Researcher: The target is an archaeal PhoU domain-containing protein.

Target sequence: MDEDQRTIPKPADHPNEKLLFLRENMVHLTNQLSMPVIEVALVISKYLRIVSDSLEKAAEKGGEKLPEDILSPIPIESDPKSDSTAGISSFPLESIIGRVDEDRMDILDTLIRNVLNESELEFIPALRELREWEYEIRVQLSNVSRPGGLFSPVSLSDGS

Starting minibinder: SEGKTLAQLAKELVRAILELQANPSEESRANIAKAIEDFVAKRREERDPDAPESWGNKDFLREMLKEVFLEVLPEELHYLVLQ

Modeller: All structures and outcomes here come from prediction, with no binding measured.

Researcher: What does L13V+Q21H do to the starting binder, our first parent?

Modeller: Predicted affinity is about the same, so the parent stays. Binder His21 rests against target His28 as glutamine did, and the smaller Val13 remains at the interface's fringe.

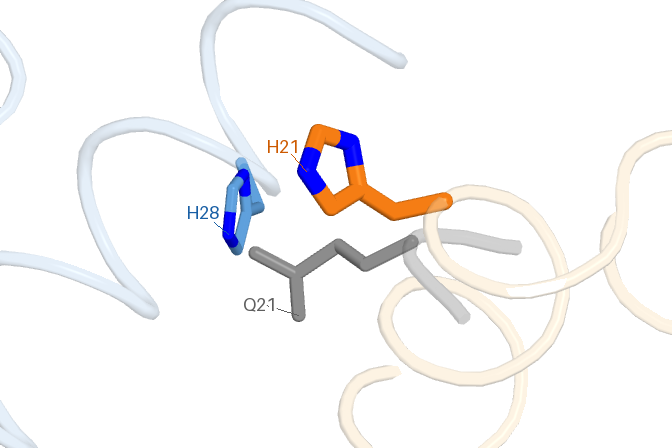
Q21H beside target His28, with the old side chain gray, the new one orange and target residues blue. In every panel, a dashed line is a polar contact in that particular model; the text follows the consensus of the predictions, so the two can differ.

Researcher: And V72M+L80M?

Modeller: The mutant ranks level with the parent. In binder helix 3, Met72 trades target Leu141 for Ala41, Ser45 and Arg138. Binder Met80 additionally reaches target Leu93, to no net advantage.

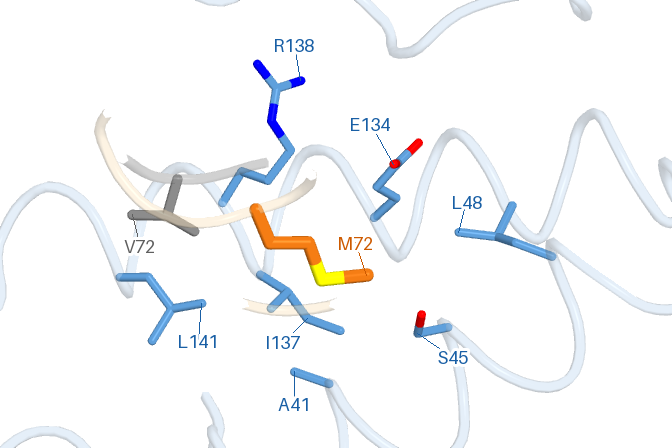
V72M among target Ala41, Ser45, Arg138 and Leu141.

Researcher: What about R47N+P74Y, in the loops?

Modeller: Predicted binding hardly changes. Binder Asn47 gives up arginine's salt bridges to target Glu102 and Asp103, and binder Tyr74 loses proline's contact with target Thr85. Those interactions appear dispensable here.

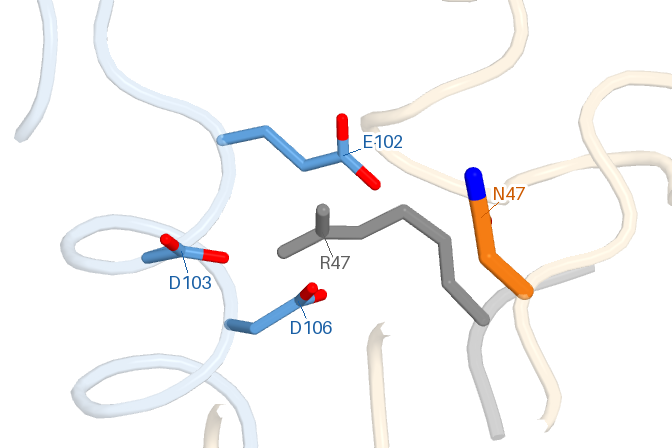
R47N near target Glu102, Asp103 and Asp106.

Researcher: How does E53D+K58Q fare?

Modeller: The calculation has no real preference. Binder Asp53 keeps the backbone hydrogen bond to target Lys46, while binder Gln58 loosens the contact lysine made with target Ile97.

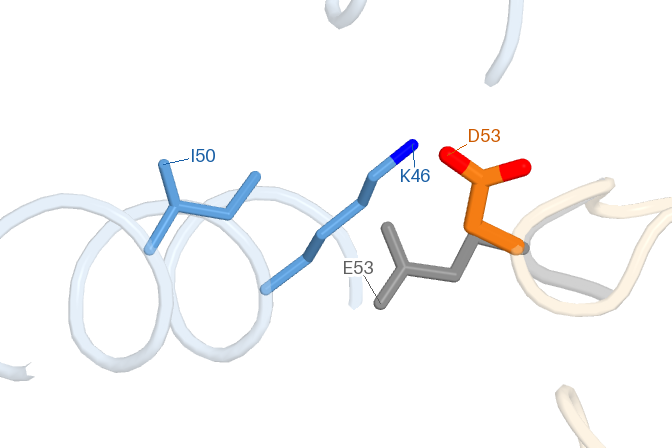
E53D beside target Lys46 and Ile50.

Researcher: And E63K+M64R, in helix 3?

Modeller: It ranks about the same. Binder position 63 loses its salt bridge to target Arg49. Binder Arg64 hydrogen-bonds to target Ser45, which methionine simply touched, but brings positive charge near that same Arg49. These effects may cancel.

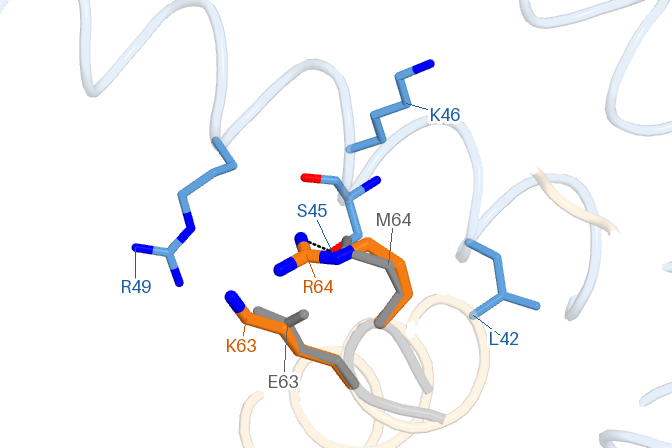
E63K+M64R near target Ser45, Lys46 and Arg49.

Researcher: What happens with L20S+R29Q?

Modeller: This mutant is predicted to bind better and becomes the parent. In binder helix 2, Gln29 hydrogen-bonds to target Gln32, where arginine had no lasting contact; position 20 makes none before or after. Binder Ala7, Ala10 and Leu13 now engage target Asn114, Thr110 and Ile107, respectively. Helix 1 may sit better, though neither edit can be credited alone.

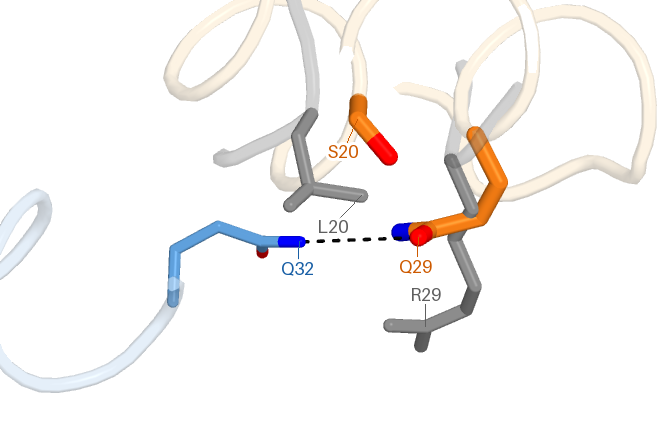
L20S+R29Q with target Gln32.

Researcher: On that parent, what does E19I+E63H do?

Modeller: Predicted affinity holds steady. Binder position 19 only grazes target Arg6 either way. Target Arg49 loses its salt bridges to binder positions 63 and 67 but pairs with binder Glu53, perhaps compensating.

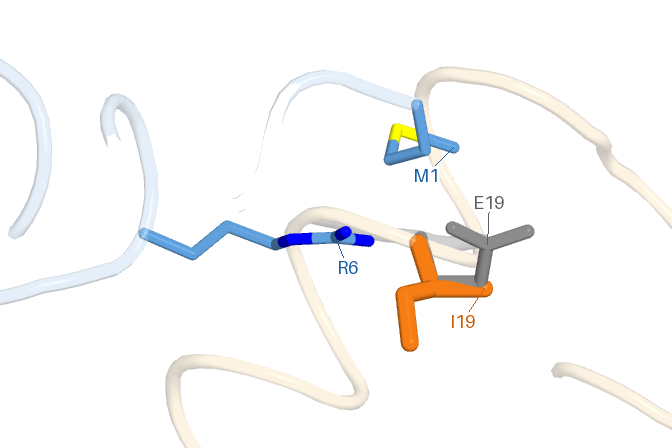
E19I near target Met1 and Arg6.

Researcher: And K11Y+L13F, in helix 1?

Modeller: Predicted affinity is far lower. Binder Tyr11 lies against target Ile8, giving up lysine's salt bridge to target Glu118. Binder Phe13 keeps target Ile107 and adds Leu29 and Leu33. The lost charge pair or the extra bulk could be responsible.

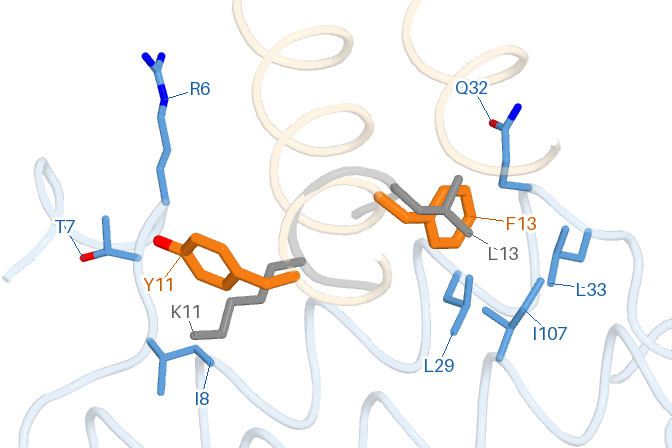
K11Y+L13F among target Ile8, Leu29, Leu33 and Ile107.

Researcher: What about Q29S+W55Y?

Modeller: It ranks alongside the parent. Binder Tyr55 loses target Leu42 but keeps tryptophan's other partners, including the hydrogen bond to target Asp109, so another aromatic donor seems to serve. Binder Ser29 drops the bond to target Gln32, suggesting that bond is not essential.

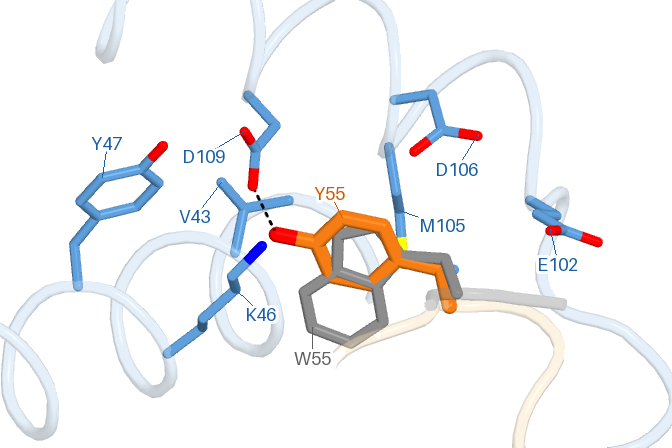
W55Y among target Val43, Lys46, Met105 and Asp109.

Researcher: And E63T+L73P?

Modeller: Little change in binding is predicted. Binder Thr63 cannot form the salt bridge to target Arg49, and binder loop residue Pro73 lets go of target Thr85 and Ser89. Meanwhile, binder Phe69 exchanges target Leu93 for Ile38 and Leu150.

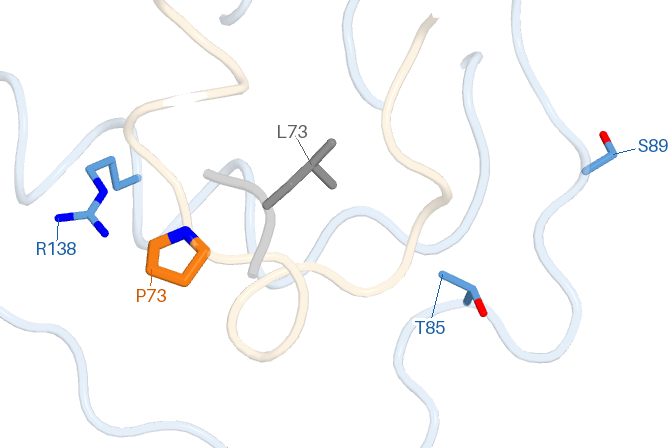
L73P with target Thr85, Ser89 and Arg138.

Researcher: How does L61Y+E63L compare?

Modeller: It ranks worse. Binder Tyr61 keeps leucine's contacts with target Leu42, Ile97 and Val100 and adds Met105, while binder Leu63 loses the bridge to target Arg49. Other mutants tolerated that loss, so I suspect the larger, more polar tyrosine suits this hydrophobic patch poorly.

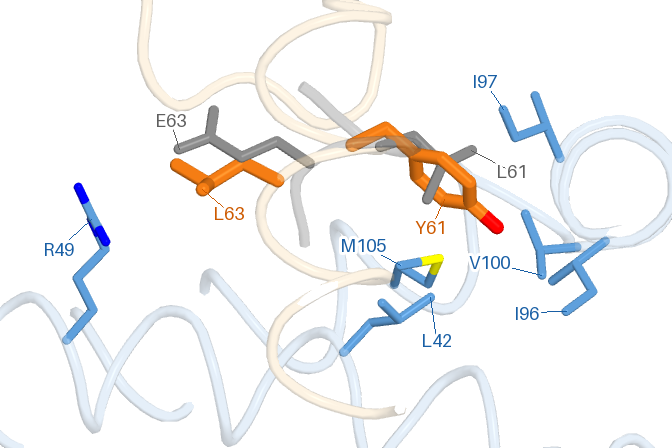
L61Y+E63L near target Leu42, Arg49, Ile97, Val100 and Met105.

Researcher: What does I17R+Q29A do?

Modeller: It is predicted to impair binding. In binder helix 1, Ile17 lay against target His28, Leu29 and Gln32; arginine retains only His28 and hydrogen-bonds to target Asn25. Binder Ala29 loses the bond to target Gln32, but so did serine without penalty, which points toward the lost hydrophobic packing at 17.

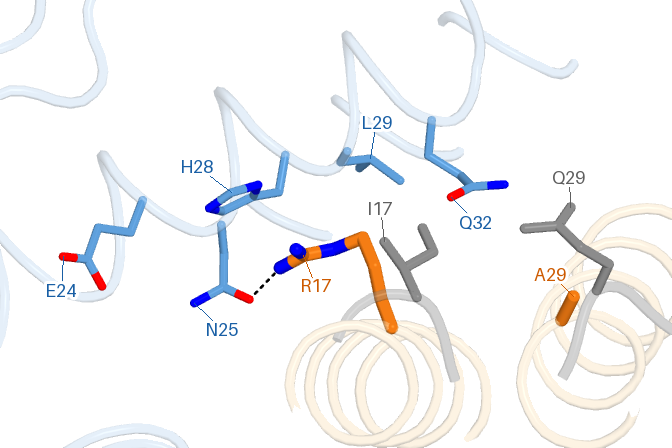
I17R+Q29A beside target Asn25, His28, Leu29 and Gln32.

Researcher: And A7E+E71L?

Modeller: The calculation rates it about equal to the parent. Binder Glu7 keeps the backbone hydrogen bond to target Asn114 and also leans against it. Binder Leu71 removes a negative charge near target Glu134 and contacts target Pro73, Glu134 and Arg138, but loses the backbone bond to that arginine.

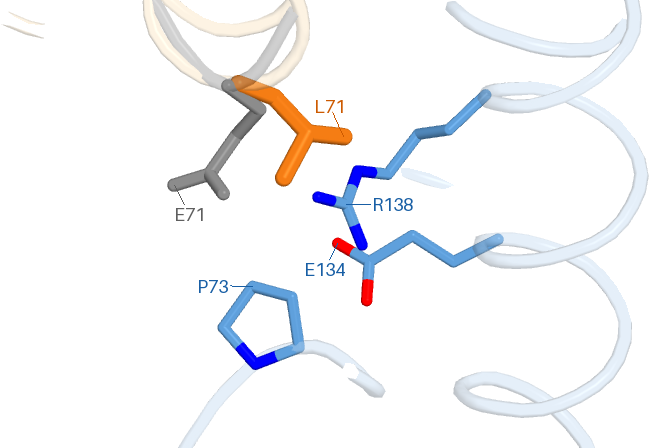
E71L among target Pro73, Glu134 and Arg138.

Researcher: What about L6R+E71A?

Modeller: Predicted affinity is higher, and this becomes the parent. Binder Leu6 only brushed target Thr110; arginine forms a salt bridge with target Asp106, despite lying near target Arg113. Binder Ala71 removes the like charge beside target Glu134 while keeping the backbone bond to target Arg138. Better charge matching at either site could explain the gain.

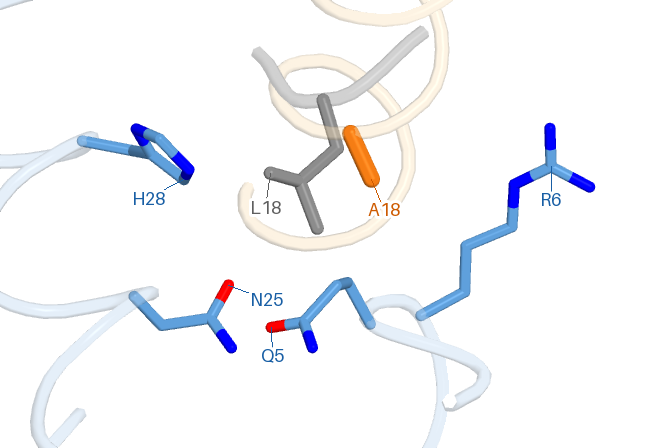
L18A among target Gln5, Arg6, Asn25 and His28.

Researcher: Going back to the preceding parent, before L6R+E71A, how does L18A+E63S compare?

Modeller: It ranks about the same as that parent and is not carried forward. Binder Ala18 keeps leucine's contact with target Arg6 and swaps target His28 for Gln5. Binder Ser63 gives up the bridge to target Arg49, which again seems expendable.

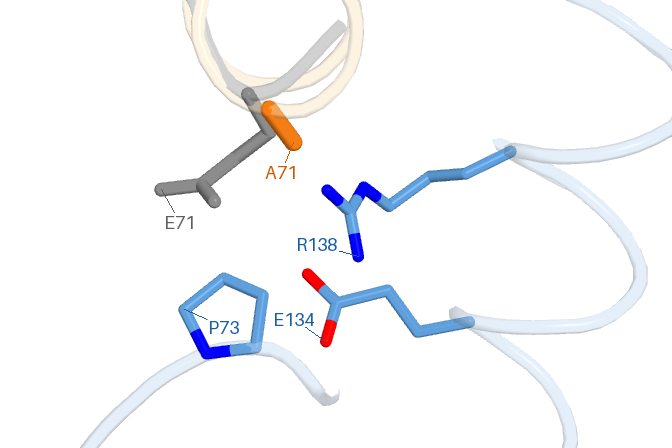
E71A among target Pro73, Glu134 and Arg138.

Researcher: With L6R+E71A in the parent, what does E19R+R44I do?

Modeller: The mutant is predicted to bind much worse. Binder Glu19 paired with target Arg6 in this parent, and reversing its charge breaks that bridge. In binder helix 2, Ile44 loses arginine's bridge to target Asp103. Either loss, or both, may matter.

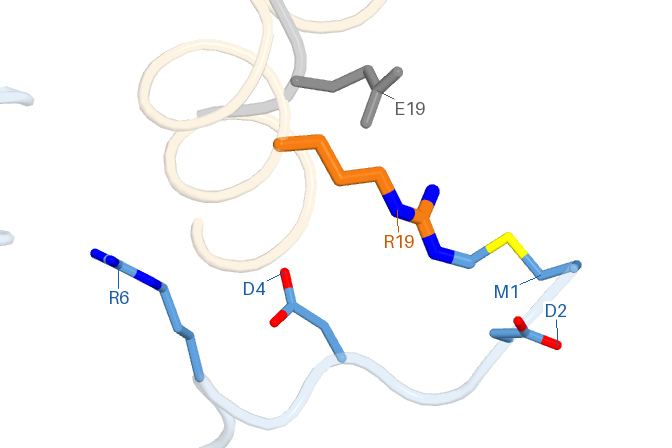
E19R near target Asp2, Asp4 and Arg6.

Researcher: And R6S+A7E?

Modeller: It is disfavored by the calculation. Binder Ser6 loses the bridge to target Asp106, and binder Glu7 loses the backbone bond to target Asn114. A7E was tolerated in another pairing, which suggests binder Arg6 matters, although the backbone bond survived there.

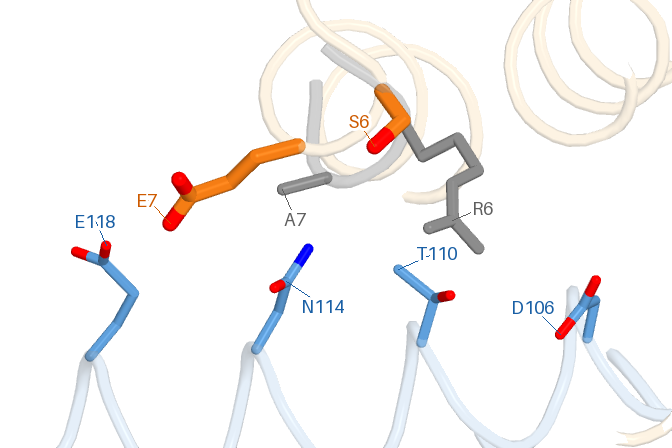
R6S+A7E near target Asp106, Thr110 and Asn114.

Researcher: How does A7G+F39W fare?

Modeller: It ranks far worse. Binder Gly7 loses the backbone bond to target Asn114. In binder helix 2, Trp39 keeps phenylalanine's contacts with target Ile107 and Thr110 but loses Asp106. Glycine may loosen helix 1, or the larger ring may displace it.

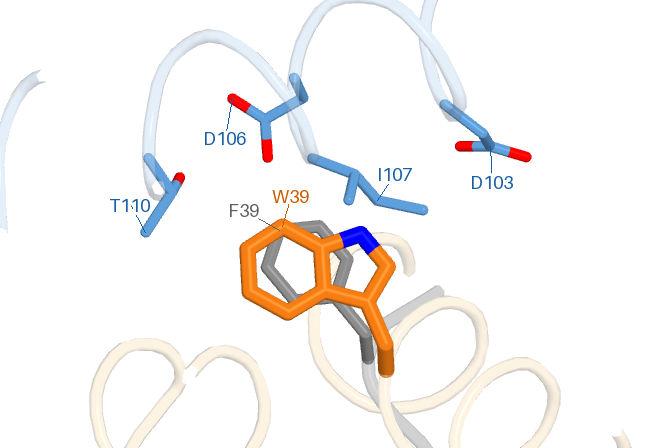
F39W beside target Asp106, Ile107 and Thr110.

Researcher: Which design ranks best overall?

Modeller: The one carrying L6R+L20S+R29Q+E71A, which is predicted to bind far better than the start, with a confidently modelled interface.

Final sequence: SEGKTRAQLAKELVRAILESQANPSEESQANIAKAIEDFVAKRREERDPDAPESWGNKDFLREMLKEVFLAVLPEELHYLVLQ

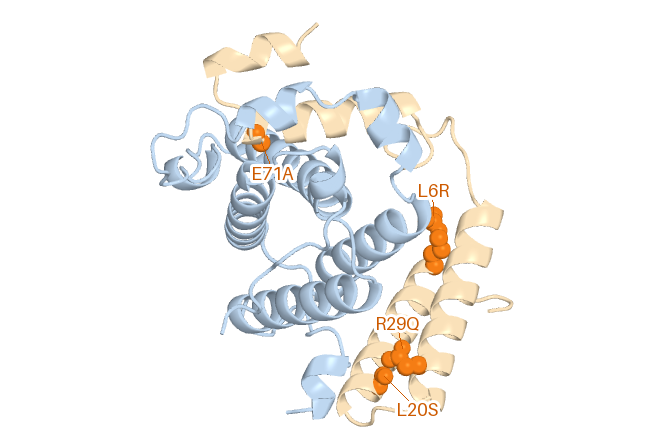
The final complex, with the target pale blue, the binder pale orange and side chains that differ from the start as orange spheres.

Researcher: What does this target want from a binder?

Modeller: The predictions favor hydrophobic side chains of the existing size: binder Ile17 against target Leu29, binder Phe39 against target Ile107, and binder Leu61 among target Leu42, Ile97 and Val100. Binder Leu65 and Phe69 extend that surface, though they were never varied. Binder position 55 accepts tryptophan or tyrosine, both hydrogen-bonding to target Asp109.

Around these, they favor matched charges: binder Arg6 and Arg44 facing target Asp106 and Asp103, binder Lys11 facing target Glu118, and possibly binder Glu19 facing target Arg6. A small neutral residue at binder position 71 seems to suit the neighborhood of target Glu134, while binder position 63 is permissive.

They disfavor mutants that enlarge the binder's hydrophobic contacts at 13, 39 or 61, put charge at 17 or glycine at 7, or break those charge pairs. Because the edits came in pairs, each single-position preference remains an inference.